The target was a tail protein from a viral metagenome.

Target sequence: MAEGSVTVTTAATLIVAANPGREELVIESDTAFLWGITSSLATTNGINLAANDMLIFSTDARSYKGPVYGIVGSSTAHVHYVEILRQ

Starting nanobody (VHH), numbered sequentially along the chain: QVQLQESGGGLVQAGGSLKLSCTASGLTRYLQTMGWFRQIARKKREFVASITRGGGSTNYLDSVKGRFIISRDDAKNTLYLQMNSLKPEDTAVYYCAAGRGIRAENFEKNADYWGQGTQVTVSS

Co-folded model of the target and the binder:
């Protein structure tokens, strides 16, 4: 299991890198932010995650193992994650 | 599918102590946060305490801070609540809860699994 936090800014910010060993990824923040799966993330194309909501990439057979990026329109968001890895 | 089973409830005199336990079974590998809620008669269920896997973060209801201590044994999939300096107003059914949320502060909104509850009665 890996965990951490990242300060997401007005530039596309890597929250968690690709990991082929990933089984599950959970992401939360007390501040709303936009997320995406490429470094081309912008405020015009990101998907909203509301403050205190969970973003879960689950353990299904096709679970997402790629990177996740965040961005905000102003200020910052402190984004927390837990990554569960194959044993 | 996660099952939670509480134990350790009972009758205790004011000023006494009681330790609750909750054992999780099933798909417990993905549980990150566990905690306790209580149902006081004729009141809404209220959050009591929460703890993250590994014990890195805890959160407490203000009225129990300093009296209640939450802990967990991840190897045994068991959650504990040490309740000290008990008062009659602590009388309630105590529920174990668990979820995938990763912040103890959000547990009240992010609890997905619930136990059946155990009665704690504090006599004056």
């Amino acid at each position: 299991m890996a965990e951490g936090s990242v300060t997401v800014t007005t530039a596309a910010t890597l929250i968690v890198a690709a990991n082929p060993g990933r089984e599950e990824l959970v992401i939360e923040s007390d501040t709303a932010f936009l997320w995406g799966i490429t470094s081309s993330l912008a405020t015009t194309n990101g998907i909203n995650l509301a403050a205190n909501d969970m973003l879960i990439f689950s353990t299904d057979a096709r679970s997402y193992k790629g990177p996740v990026y965040g961005i905000v329109g102003s200020s910052t968001a402190h984004v927390h994650y837990v990554e569960i890895l194959r044993q | 599918q996660v099952q939670l089973q509480e134990s350790g409830g009972g009758l205790v005199q004011a000023g006494g102590s009681l330790k609750l336990s909750c054992t999780a079974s099933g798909l417990t590998r993905y549980l990150q946060t566990m905690g306790w809620f209580r149902q006081i008669a004729r009141k809404k269920r209220e959050f009591v305490a929460s703890i993250t896997r590994g014990g890195g973060s805890t959160n407490y209801l203000d009225s129990v801070k300093g009296r209640f201590i939450i802990s967990r044994d991840d190897a045994k999939n068991t959650l504990y609540l040490q309740m000290n300096s008990l008062k009659p107003e602590d009388t309630a059914v105590y529920y174990c809860a668990a979820g995938r949320g990763i912040r103890a502060e959000n547990f009240e909104k992010n609890a997905d699994y619930w136990g059946q509850g155990t009665q704690v009665t504090v006599s004056s």

All structures and binding outcomes here are predictions, with no measurements behind them.

## Candidate 1: R100K

The edit R100K, in the binder's CDR3, left predicted binding about the same. Arg100 had rested against target Glu24 and formed a salt bridge with it. Lysine kept the bridge and lay against target Ile56, so in this background either positive side chain seemed able to serve the acid. The parent sequence stayed as it was.

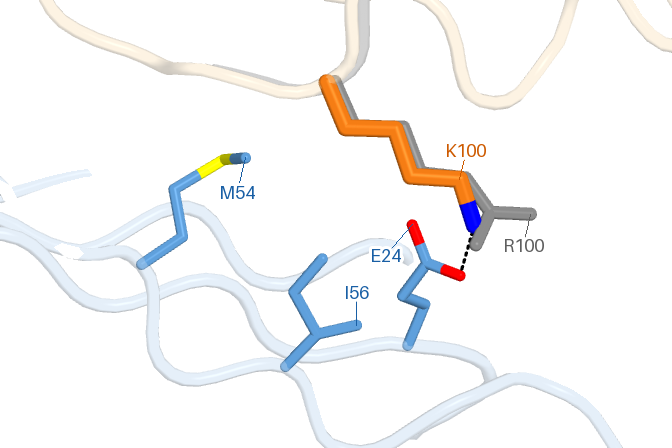
R100K beside target Glu24, Met54 and Ile56, with the old side chain in gray, the new one in orange and target residues in blue. The close-ups each come from a single predicted structure, whose polar contacts are dashed; the text goes by what most predictions agree on, which may be fewer bonds.

## Candidate 2: N106S

Further along CDR3, N106S gave a large predicted gain. Asparagine and serine both hydrogen-bonded to target Glu28 and sat against target Asn52, so the contacts did not explain the difference. Perhaps the shorter side chain made the same bond with less strain on the loop. The edit was carried into the parent sequence.

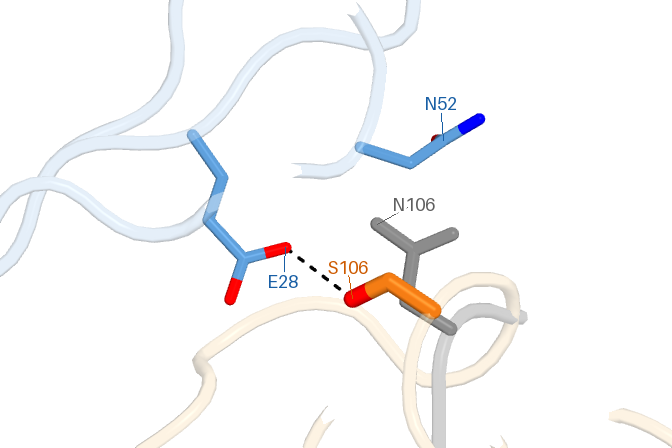
N106S with target Glu28 and Asn52.

## Candidate 3: Y30W

In CDR1, Y30W was expected to hurt and was not kept. Binder Tyr30 had hydrogen-bonded to target Glu23 while lying against Glu24, Thr59 and Ile84. Tryptophan still met Glu24 and Ile84 but lost the bond and the Thr59 contact, suggesting that a bigger ring could not make up for the missing hydroxyl.

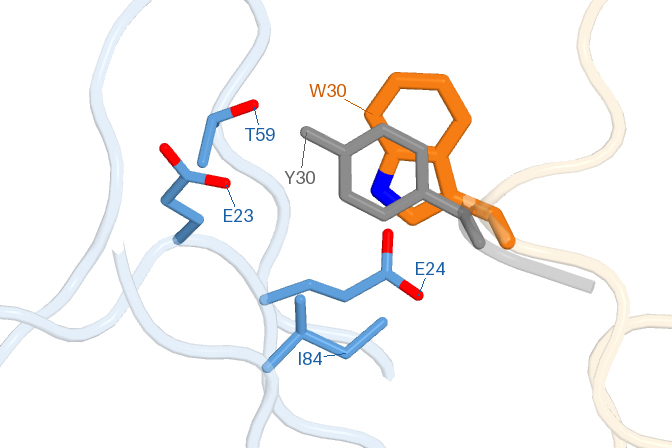
Y30W among target Glu23, Glu24, Thr59 and Ile84.

## Candidate 4: G101N

The predicted effect of G101N, in CDR3, was strongly negative. Gly101 had only grazed target Glu28 and Met54, and with asparagine the binder could not be placed reliably on the target. Glycine fits tight spaces and allows unusual backbone angles, and either property may have mattered here. It stayed in the parent sequence.

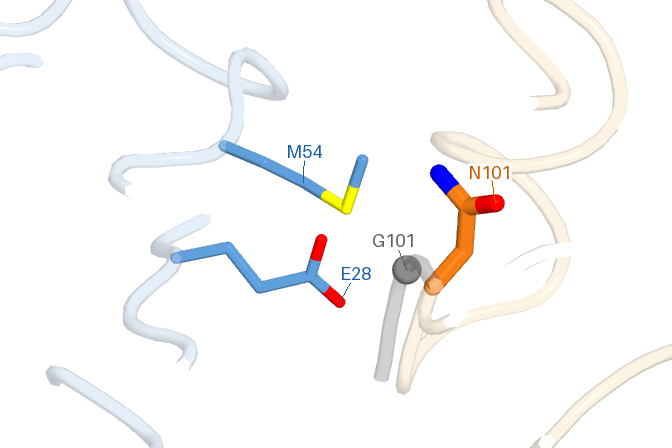
G101N near target Glu28 and Met54.

## Candidate 5: Y30R

Back in CDR1, Y30R brought a predicted loss. Arginine formed salt bridges with target Glu24 and Asp60 and a hydrogen bond to Ser58, but gave up tyrosine's bond to Glu23 and its contacts with Thr59 and Ile84. Matching the local negative charge was apparently worth less than the fit of tyrosine, which was retained.

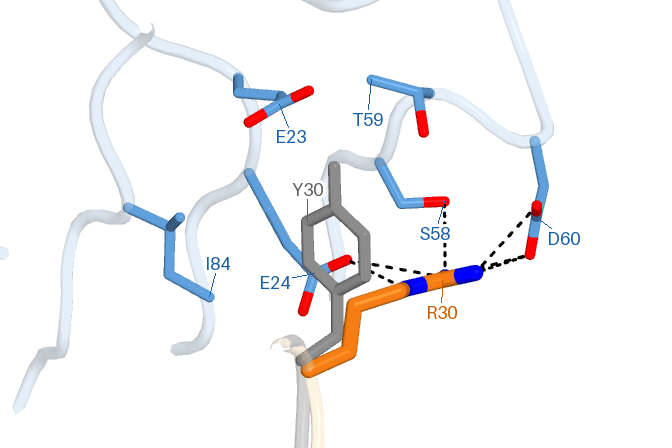
Y30R with target Glu23, Glu24, Ser58, Thr59, Asp60 and Ile84.

## Candidate 6: R103I

The CDR3 edit R103I was expected to hurt badly and was dropped. Arg103 had lain along target Glu28, Asp30 and His80 and hydrogen-bonded to Asn52. The isoleucine variant had no dependable modelled complex. A short, branched hydrocarbon offers neither charge nor hydrogen bonding, which probably made it a poor partner for this acidic patch.

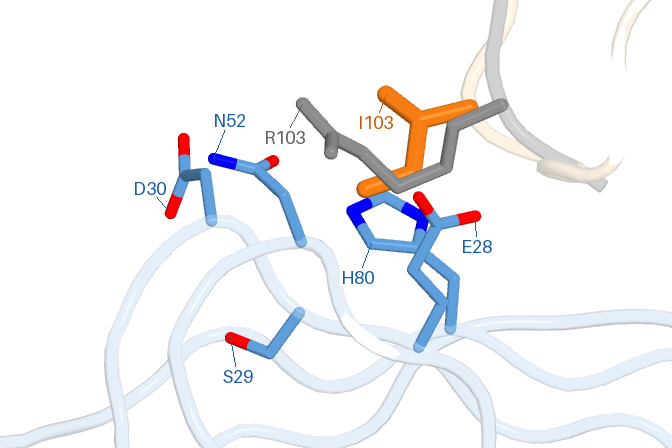
R103I beside target Glu28, Asp30, Asn52 and His80.

## Candidate 7: R100K

Made on the parent sequence that now carried Ser106, R100K produced a large predicted loss. Arg100 had paired with target Glu24 and leaned on Ile56, whereas the lysine variant found no convincing placement. The same edit had been neutral alongside binder Asn106, and the contacts did not account for the difference. Arginine was kept at this step.

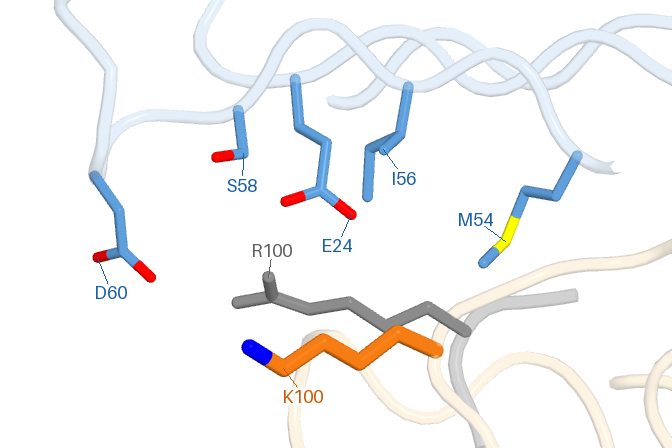
R100K laid onto the earlier design's pose, with target Glu24, Met54, Ile56, Ser58 and Asp60.

## Candidate 8: R103L

For R103L, the predicted effect was strongly negative, and the parent sequence was unchanged. Arginine's contacts with target Glu28, Asp30, Asn52 and His80 gave way to a model too uncertain to interpret. Leucine branches differently from isoleucine yet fared similarly, which pointed to the loss of arginine's charge, reach or hydrogen bonding as the likely cause.

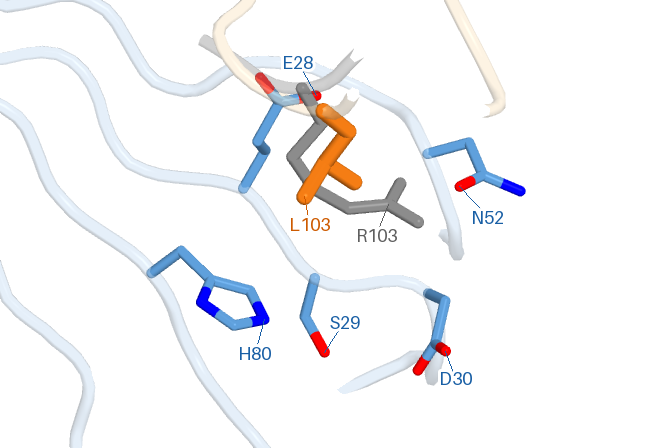
R103L with target Glu28, Asp30, Asn52 and His80.

## Candidate 9: R29S/I102L

Together, R29S/I102L gave a large predicted loss, and neither edit was kept. In CDR1, Arg29 had formed a salt bridge with target Glu23, hydrogen-bonded to the Leu85 backbone and touched Gln87; serine merely brushed target Ile84. In CDR3, Leu102 reproduced isoleucine's contacts with target Val26, Glu28, His80, Tyr81 and Val82, including the backbone hydrogen bond to Glu28.

Elsewhere, binder Gln32 gained a contact with target Val82, and binder Arg103 a salt bridge with target Glu28. Removing Arg29 looked the likelier source of the loss, but neither edit was tried alone.

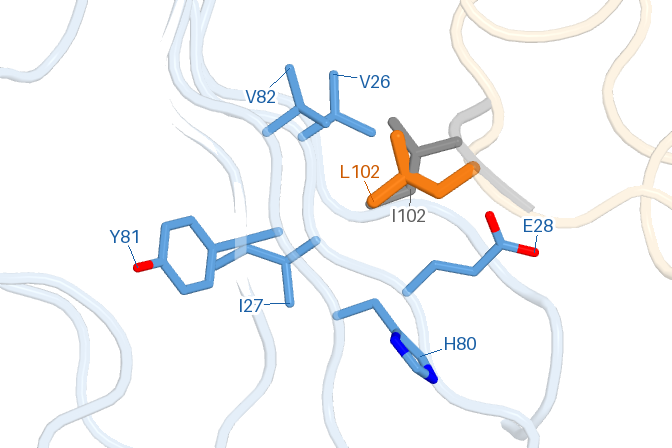
I102L against target Val26, Ile27, Glu28, His80, Tyr81 and Val82.

## Candidate 10: Y30L

Y30L was expected to hurt, so tyrosine remained. Leucine made only glancing contact with target Glu24 and Ile84 and had no hydroxyl to offer Glu23. The neighbouring binder residue Arg29 also lost its hydrogen bond to the backbone of target Leu85, hinting that tyrosine helped position this stretch of CDR1.

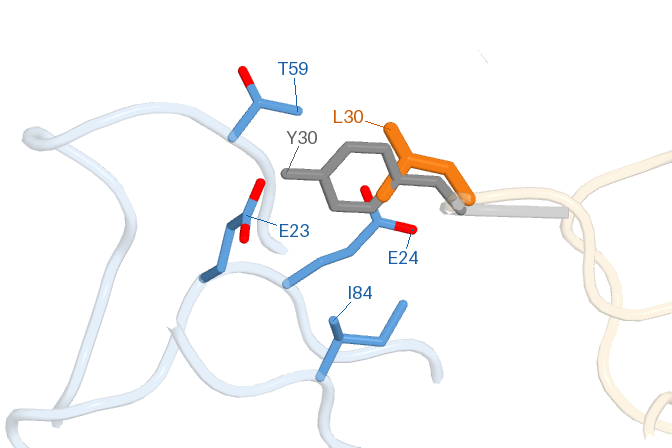
Y30L near target Glu23, Glu24, Thr59 and Ile84.

## Candidate 11: N110H

Late in CDR3, N110H had a positive predicted effect. Asn110 had contacted only target Met54. Histidine kept that contact, added one with Asp53 and hydrogen-bonded to the backbone of Asn52. Its ring plausibly suited this target loop by supplying a broader surface along with a polar nitrogen. His110 joined Ser106 in the parent sequence.

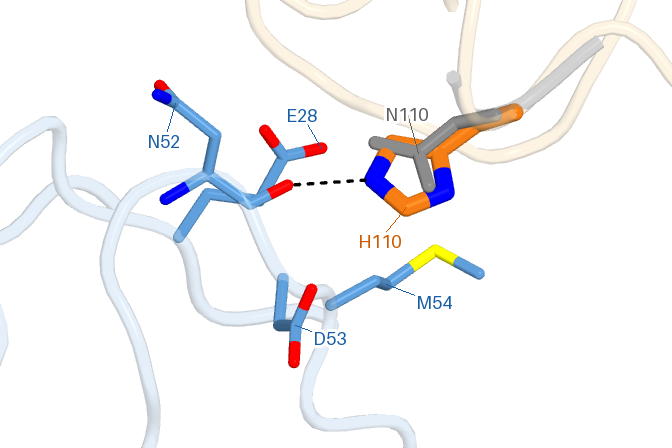
N110H with target Glu28, Asn52, Asp53 and Met54.

## Candidate 12: Y30R

On the updated parent sequence, Y30R again gave a predicted loss and was set aside. Arginine formed a salt bridge with target Glu24 and a hydrogen bond to Thr59, while binder Arg103 and His110 each gained a hydrogen bond to target Glu28. These additions seemingly did not repay the loss of tyrosine's contacts with target Glu23 and Ile84.

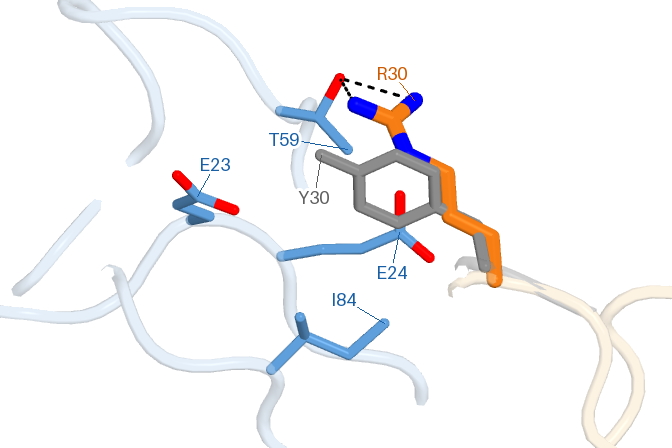
Y30R beside target Glu23, Glu24, Thr59 and Ile84.

## Candidate 13: R100K/D112A

The CDR3 pair R100K/D112A was expected to help, and both edits entered the parent sequence. Lys100 preserved arginine's salt bridge to target Glu24 and its contact with Ile56, and also lay against Glu24. Binder position 112 made no lasting contact as either aspartate or alanine. Binder Arg103 gained a salt bridge with target Glu28.

Removing a negative charge may have suited this acidic surface or changed how the loop sat. However, D112A was never tried alone, and His110 had arrived since the previous R100K candidate, so neither edit could be credited separately.

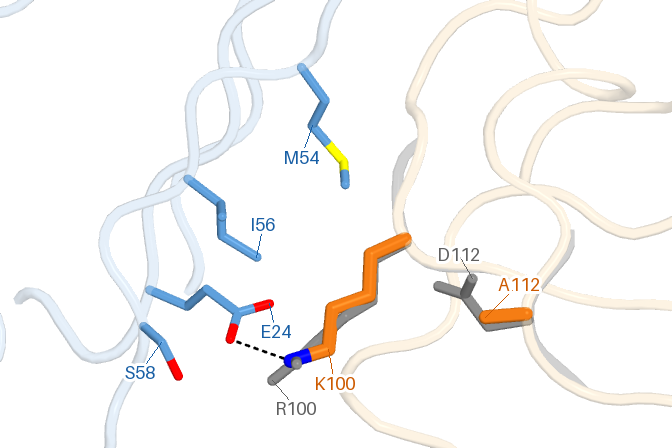
R100K/D112A, with target Glu24, Met54, Ile56 and Ser58 drawn.

## Candidate 14: G101W

G101W led to a large predicted loss and was discarded. Where glycine had passed lightly by target Glu28 and Met54, tryptophan left the binder without a trustworthy placement. Two very different side chains had now fared poorly here, consistent with a loop that needed glycine's small size or backbone freedom.

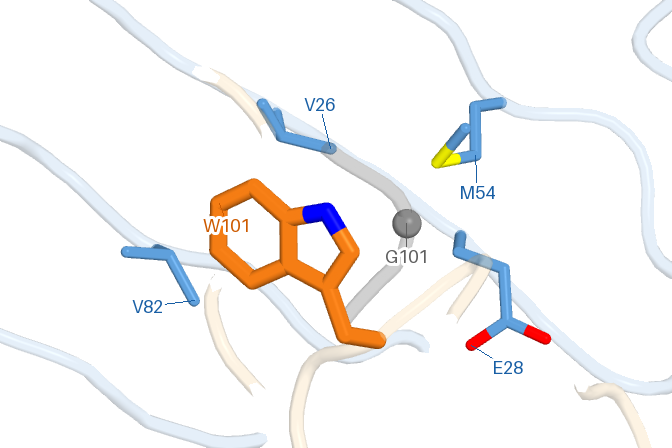
G101W near target Val26, Glu28, Met54 and Val82.

## Candidate 15: S106N

Restoring the starting residue with S106N had a strongly negative predicted effect. Ser106 had hydrogen-bonded to target Glu28, while the asparagine variant gave no reliable complex to compare. The result agreed with the earlier preference for serine without revealing its cause, and serine stayed.

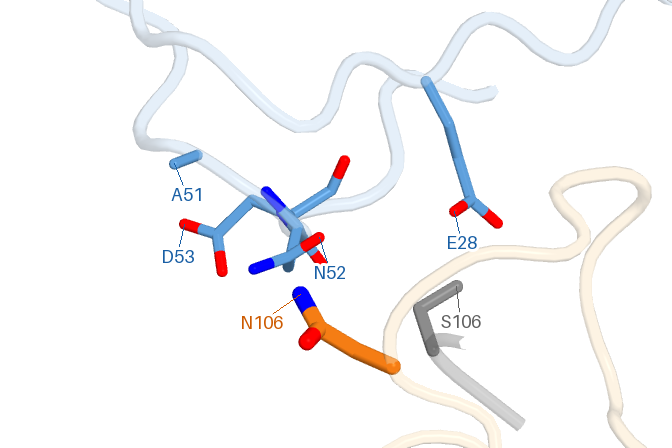
S106N laid onto the earlier design's pose, with target Glu28, Ala51, Asn52 and Asp53.

## Candidate 16: Y30V

In CDR1, Y30V was expected to hurt substantially and was not adopted. Valine scarcely reached target Glu24 and Ile84, the hydrogen bond to Glu23 disappeared, and binder Arg103 lost its salt bridge with target Glu28. Every replacement for Tyr30 had forfeited the Glu23 bond, making that a plausible common cause.

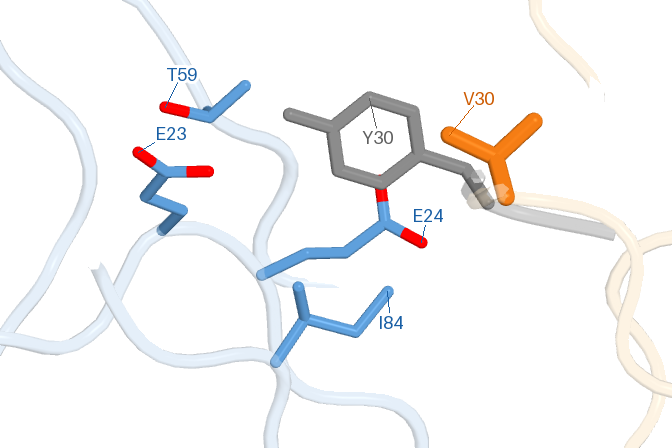
Y30V with target Glu23, Glu24, Thr59 and Ile84.

## The final design and what the predictions favored

The best design was candidate 13, which carried R100K/N106S/N110H/D112A. It showed a large predicted gain over the starting nanobody, and its interface was modelled with confidence.

Final sequence: QVQLQESGGGLVQAGGSLKLSCTASGLTRYLQTMGWFRQIARKKREFVASITRGGGSTNYLDSVKGRFIISRDDAKNTLYLQMNSLKPEDTAVYYCAAGKGIRAESFEKHAAYWGQGTQVTVSS

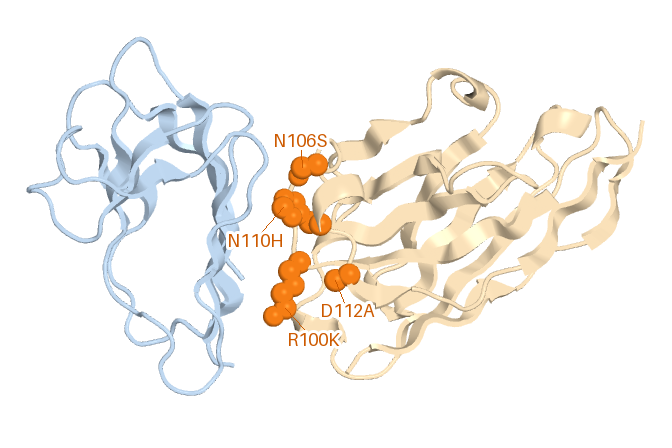
The whole final complex, with the target in pale blue, the binder in pale orange and side chains that differ from the start as orange spheres.

The predictions favored a binder that met the target's acidic residues with well-placed positive charges: Arg29 at target Glu23, Lys100 at Glu24, Arg103 at Glu28 and Lys109 at Asp53. Whether lysine or arginine served better at position 100 depended on the surrounding sequence, and lysine came out ahead only in the company of Ala112 and His110. Amid these charges, binder Ile102 laid a hydrophobic side chain across the target strands bearing Val26 and Val82.

They also favored specific polar fits: tyrosine at binder position 30 to bond with target Glu23 while covering Ile84, a small serine at 106 facing target Glu28, and histidine at 110 against the target loop from Asn52 to Met54. The changes to avoid, by these predictions, were adding a side chain at Gly101, making position 103 hydrophobic, returning to asparagine at 106, combining R29S with I102L, and replacing Tyr30, even with a residue that made new salt bridges.